The target was an excisionase-family DNA-binding domain protein from Burkholderiales: MSTPTESVLTVKEVADYLRVNQRTVYRLAVERRLPGFKVGATWRFKRGDIDAWIAAQSSAIASPDAAAAPGEGRKT

The starting binder was a 116-residue nanobody: QLQLVESGGGLVQAGGSMRLSCAASGTIEDFNMGWHRQAPGKQRELVAKILFRFISYDDSVKGRFTISRDNTKNTVYLQMNSLKVEDTAVYYCAAAVVRGGTKTYWGQGTQVTVSS

Predicted starting complex, target first:
């Protein structure tokens, strides 16, 4: 088995993980809002990339000042 | 541009309950949504946030406050139970998304006053 952070997920597995409709996962992938890649005609997702994406979204809302937190806040 | 409008604030006795609503002008399904509050003389602080199934609360409100969302109504809720005087603050709805950079949207705020 691969390491937990290297797991490759299907649309269905991501939908189960996020508890959203598979259509939502597909739409977000097509719109390039959710990190994924195609293998032939199908979408695949690295679990680590999904987790990093979730963390980035979650960090953005934690900022008390919108101007102070563009992505990383201070430097980058 | 997404617009957020809070409602439901007011005066409540300690031990009471109140529900805040935040109506968004567009879809919020893939936005991280949250409630912040700012008490007099204090810095604005995150109270609760929700993204998909992932929910997080400030320790001071765990077990008393519940955040939820209704994507069909583009609305986020904050159910506040067992209210304390220290919960007195202006409560702000926030929406954030990272798309190359961070974009954050704020409501105008709704006053919550808890009397003893």

Numbering is sequential along each chain and follows no antibody scheme. The site was mostly helical. The binder's CDR2 covered a hydrophobic patch around target L18, V20, W53 and I54, while CDR1 and CDR3 met the helix carrying target Q57 and I61. Two acidic CDR1 residues faced target R27 and R33. Nothing here was measured: the structures were predicted, and each edit's effect was inferred from how the model scored the interface.

## Step 1: D30S and A96V

Together, D30S and A96V reduced predicted binding, so the start remained the baseline. Binder S30 kept a contact with target L28 but replaced the salt bridge to target R33 with a hydrogen bond. Binder V96 lay against target A60 and I61, as alanine had. The larger side chain may have crowded that helix, but the edits were not separated.

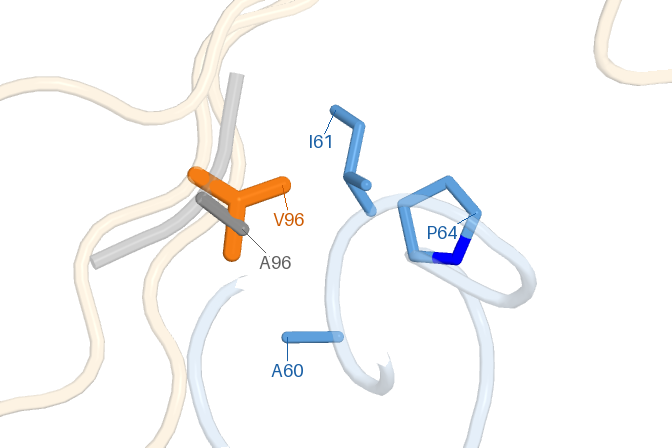
A96V beside target A60, I61 and P64, with the old side chain gray, the new one orange and target residues blue. Each close-up shows one of several predicted models, with close polar atoms joined by dashes; some don't hold up in repeat predictions, and the text doesn't count them.

## Step 2: R53K

R53K was predicted to be neutral and was not kept. Lysine preserved the hydrogen bond to the backbone of target Y17 and still leaned on target R19. The lost contact with target L18 apparently mattered little.

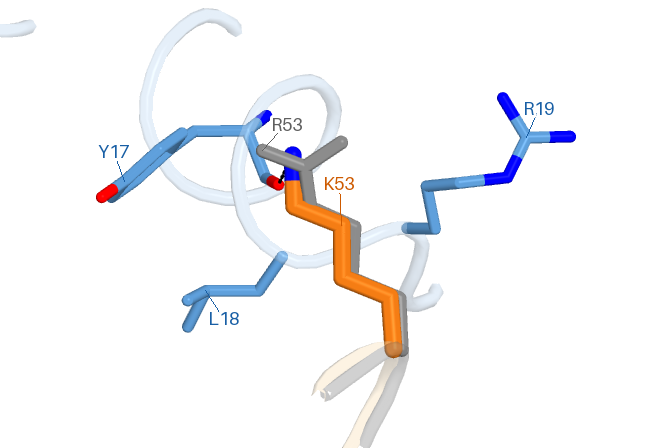
R53K beside target Y17, L18 and R19.

## Step 3: M33V and L51S

With M33V and L51S, predicted affinity fell sharply, and both were dropped. Binder L51 had rested on target I54 and Q57, whereas binder M33 only grazed target I61. The variant could not be placed reliably, so its contacts offer no explanation, though losing leucine's hydrophobic surface is a plausible cost.

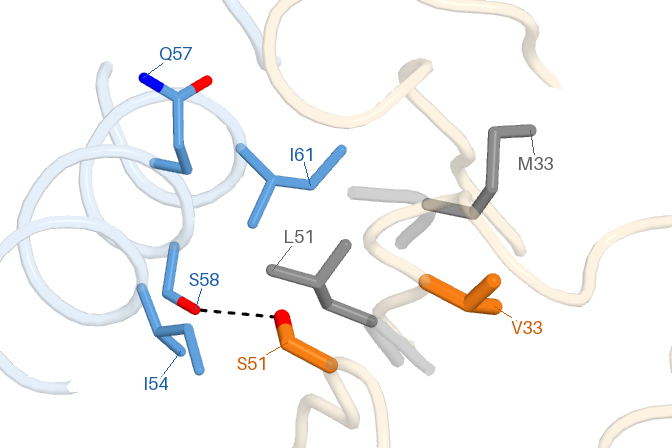
L51S and M33V with target I54, Q57, S58 and I61.

## Step 4: N32V

N32V greatly improved predicted binding and became the baseline. Asparagine had hydrogen-bonded to the backbone of target Q57. Valine gave up that bond, kept the packing against target Q57 and I61, and added target S58. This face of the helix seemed to prefer a compact nonpolar group to an amide, which is costly to strip of water.

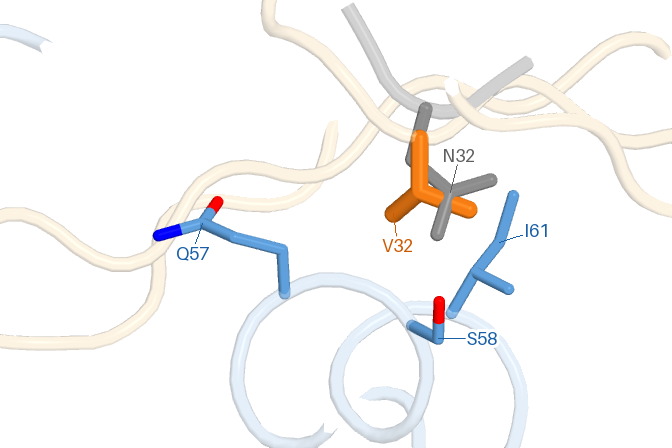
N32V against target Q57, S58 and I61.

## Step 5: V32D and Y105T

The pair V32D and Y105T was far inferior by the score and was discarded. Binder D32 hydrogen-bonded to the backbone of target S58 but no longer packed against target Q57, and binder A96 lost target I61. Binder Y105 had only brushed target A69, and threonine found no lasting partner. A charge pressed against the helix is the likelier cause, though it was not tested alone.

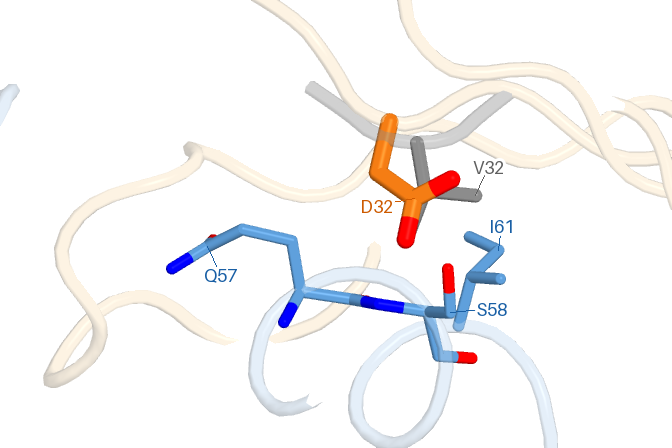
V32D against target Q57, S58 and I61.

## Step 6: R53V and V98L

Combining R53V with V98L was predicted to be strongly deleterious, and the baseline stood. Binder V53 still touched target R19 but lost the hydrogen bond to target Y17. Binder L98 reached target W53, and its backbone hydrogen bond moved from target Q57 to R33. The whole binder shifted too, making the loss hard to assign.

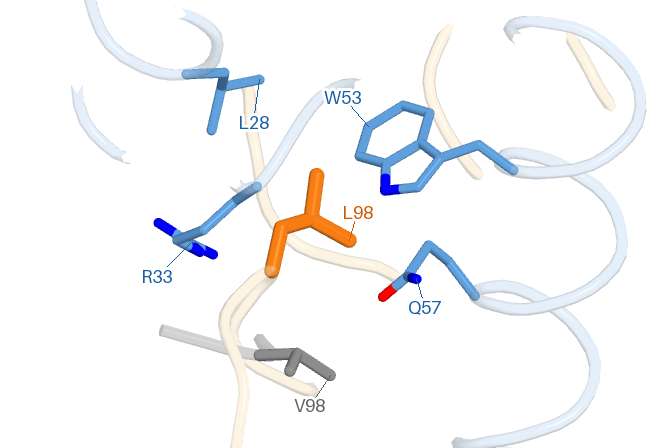
V98L near target L28, R33, W53 and Q57, with the old binder laid onto the new pose.

## Step 7: F52I

F52I was predicted to bind much worse, so phenylalanine stayed. Its ring had spanned target L18, V20, L28, W53 and I54, of which isoleucine reached only L18 and W53. Hydrophobicity alone was apparently not enough, and the patch seemed to need the breadth of the ring.

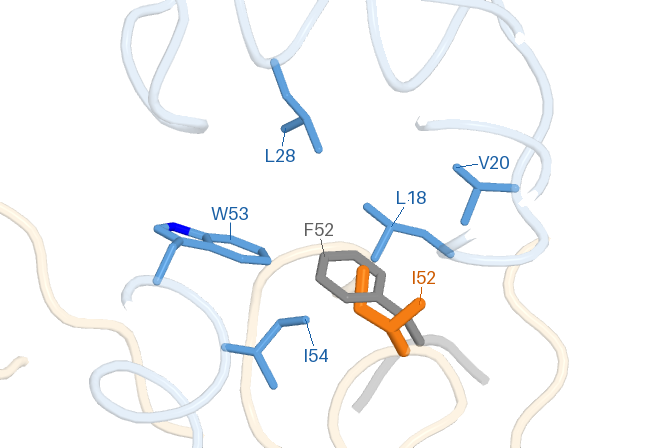
F52I among target L18, V20, L28, W53 and I54.

## Step 8: F31L and V32P

Predicted affinity rose with F31L and V32P, and both entered the baseline. Binder residue 31 scarcely touched target R33 before or after. Binder P32 held target Q57 and I61, while contact with target S58 passed to binder K49. The salt bridge to target R27 moved from binder E29 to D30, and binder V98 lost its backbone hydrogen bond to target Q57. These exchanges do not clearly explain the gain; proline may have stiffened CDR1, or leucine may have helped it settle.

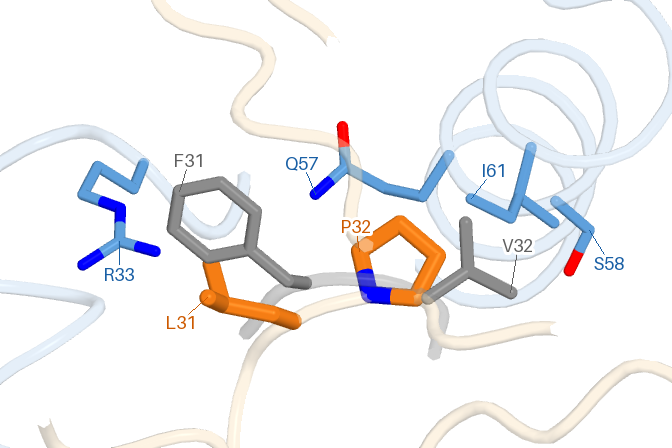
V32P and F31L with target R33, Q57, S58 and I61.

## Step 9: R99N

R99N left predicted binding essentially unchanged and was not adopted. Binder R99 had lain against target R33 despite their like charges, and asparagine made no persistent contact. Lost packing may have offset the relief from repulsion. New framework contacts with target P70 brought no evident benefit.

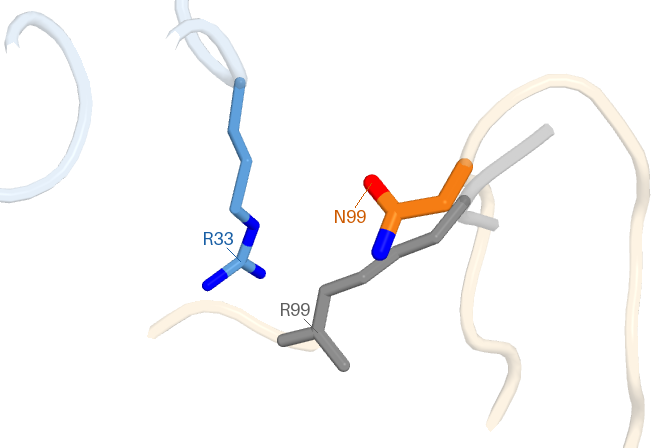
R99N near target R33.

## Step 10: D30A

D30A scored about level with the baseline, which kept aspartate. Alanine still touched target L28, but the salt bridges to target R27 and R33 disappeared and the pose moved. Those ion pairs probably contributed little net binding, as is common where water competes for the charges.

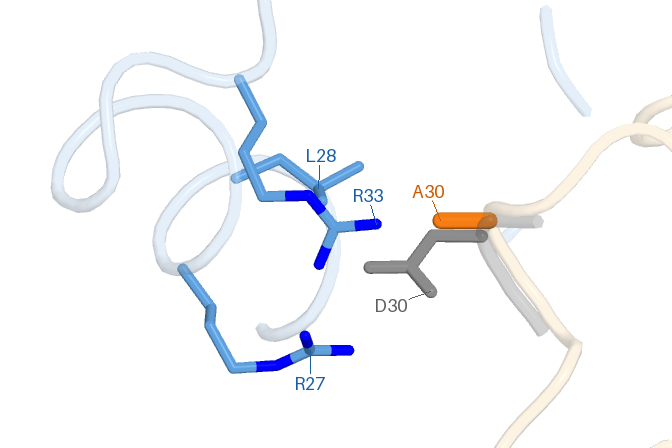
D30A beside target R27, L28 and R33.

## Step 11: K49L

Predicted affinity held steady with K49L, which was not carried forward. Lysine had lain along target S58 and I61. Leucine met target I61 and A62 instead, while binder A96 lost target I61. The trade looked even, suggesting that the positive charge was dispensable.

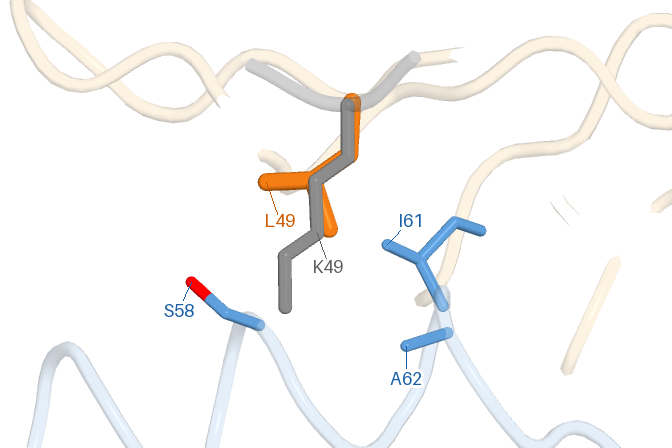
K49L beside target S58, I61 and A62.

## Step 12: R53D

R53D greatly reduced predicted binding and was rejected. Aspartate turned a like-charge approach to target R19 into a salt bridge, but lost contact with target L18. Binder F52 also lost target I54, and binder K49 lost target S58. Packing across CDR2 seemed to be worth more than the new charge pair.

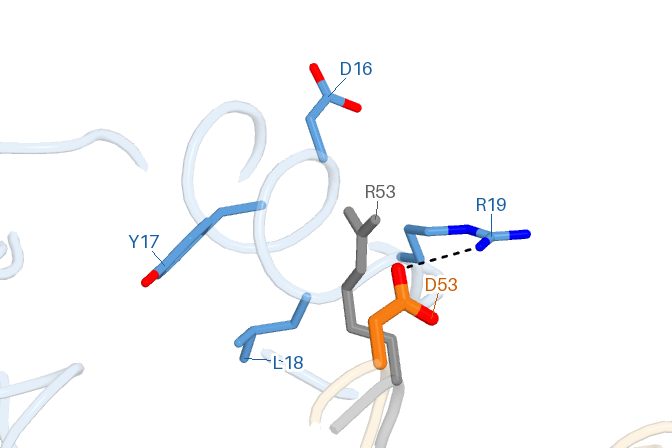
R53D beside target D16, Y17, L18 and R19.

## Step 13: L51G

L51G was predicted to bind worse and was set aside. Without a side chain, the position lost its hold on target I54 and Q57. The binder shifted, and its F52 also came away from target I54. New hydrogen bonds elsewhere, to target Q57 and S58, apparently did not repay the missing nonpolar contact.

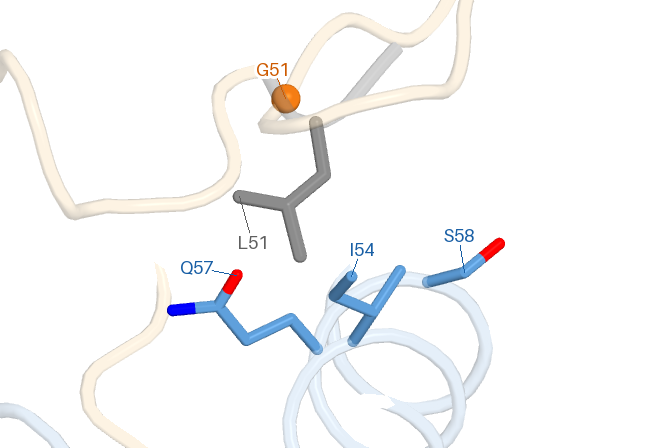
L51G near target I54, Q57 and S58.

## Step 14: K49V and T102E

K49V with T102E lowered predicted affinity steeply, leaving the baseline in place. Binder V49 touched target S58 and I61 just as lysine had, and binder residue 102 only skimmed target A60 in either form. The contacts do not explain this result, and neither edit can be singled out.

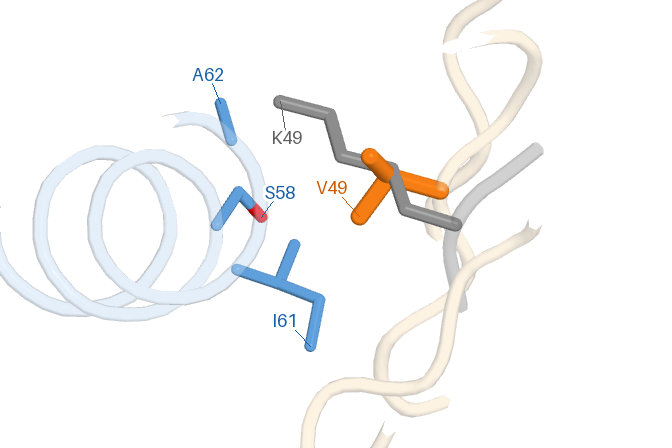
K49V beside target S58, I61 and A62.

## Step 15: L51F and R53H

L51F and R53H were jointly predicted to be beneficial and joined the baseline. Binder F51 kept target I54 and Q57 and extended to target W53. Binder H53 retained the packing against target L18 and R19 and hydrogen-bonded to the L18 backbone; being mostly neutral, it probably also eased repulsion from R19. Either edit could have driven the gain, which came although binder F52 lost target I54 and binder F54 lost target L18.

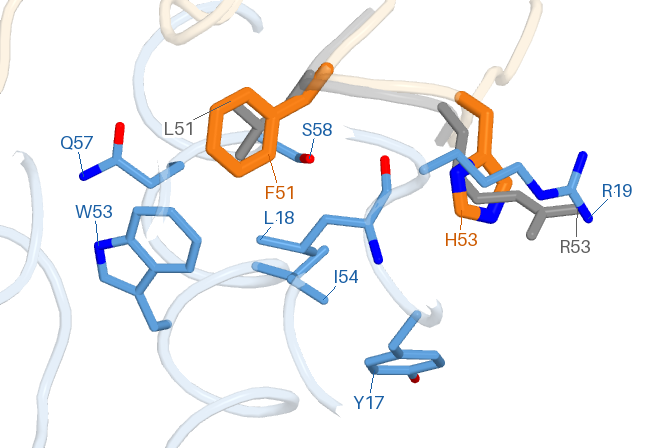
R53H and L51F with target Y17, L18, R19, W53, I54, Q57 and S58.

## Step 16: P32Y and H53F

The variant carrying P32Y and H53F was predicted to bind far worse and was not kept. Binder F53 stayed against target L18 and R19 but lacked histidine's hydrogen bond. Binder Y32 added contact with target S58 and a backbone hydrogen bond to target Q57, yet binder F51 lost target Q57 and binder A96 lost target A60. Tyrosine may have displaced its neighbours, though the missing bond at binder position 53 could also have mattered.

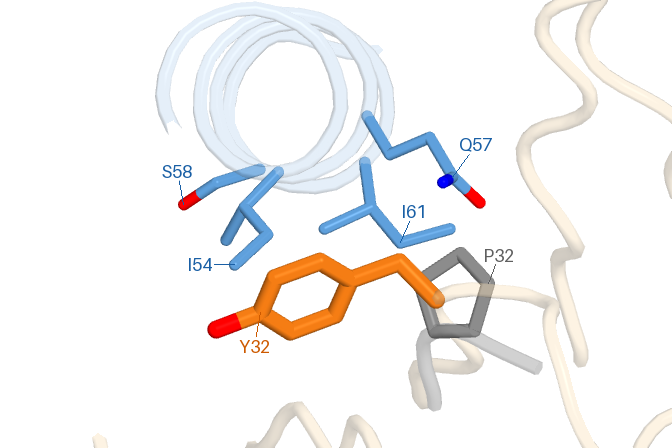
P32Y against target I54, Q57, S58 and I61.

## What the predictions favored

The best design came from step 15 and carried F31L, N32P, L51F and R53H relative to the start. It had a confidently modelled interface and was predicted to bind far better than the starting nanobody.

Its sequence was: QLQLVESGGGLVQAGGSMRLSCAASGTIEDLPMGWHRQAPGKQRELVAKIFFHFISYDDSVKGRFTISRDNTKNTVYLQMNSLKVEDTAVYYCAAAVVRGGTKTYWGQGTQVTVSS

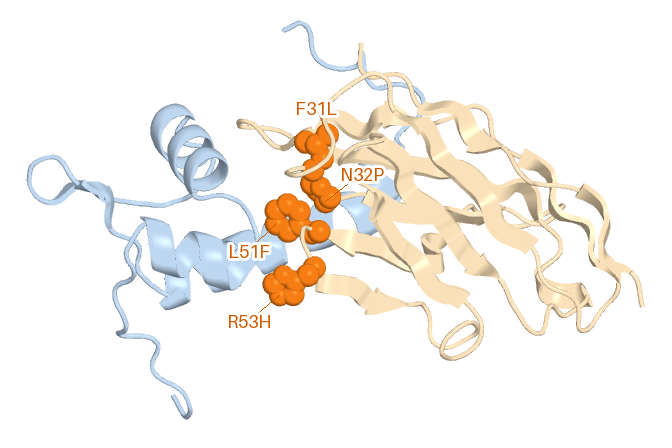
The final complex, with the target pale blue, the binder pale orange and side chains that differ from the start as orange spheres.

The predictions favored an aromatic CDR2, with binder F52 spread over target L18, V20 and W53, and binder F51 against target W53, I54 and Q57. Binder F54 covered target Y17 and I54 but was never varied. At binder position 32 they favored a compact nonpolar residue, valine or proline, facing target Q57 and I61. Binder position 53 accepted arginine, lysine or histidine, all able to pack against target R19 and donate a hydrogen bond to the nearby backbone. The proline and histidine were each tested only alongside another edit.

Charges at binder positions 30, 49 and 99 could each be removed at little predicted cost. The changes to avoid in the binder were stripping the side chain from 51, trading the ring at 52 for isoleucine, and placing aspartate at 53. Paired edits also argued, less directly, against a charged or bulky residue at 32 and a purely hydrophobic one at 53.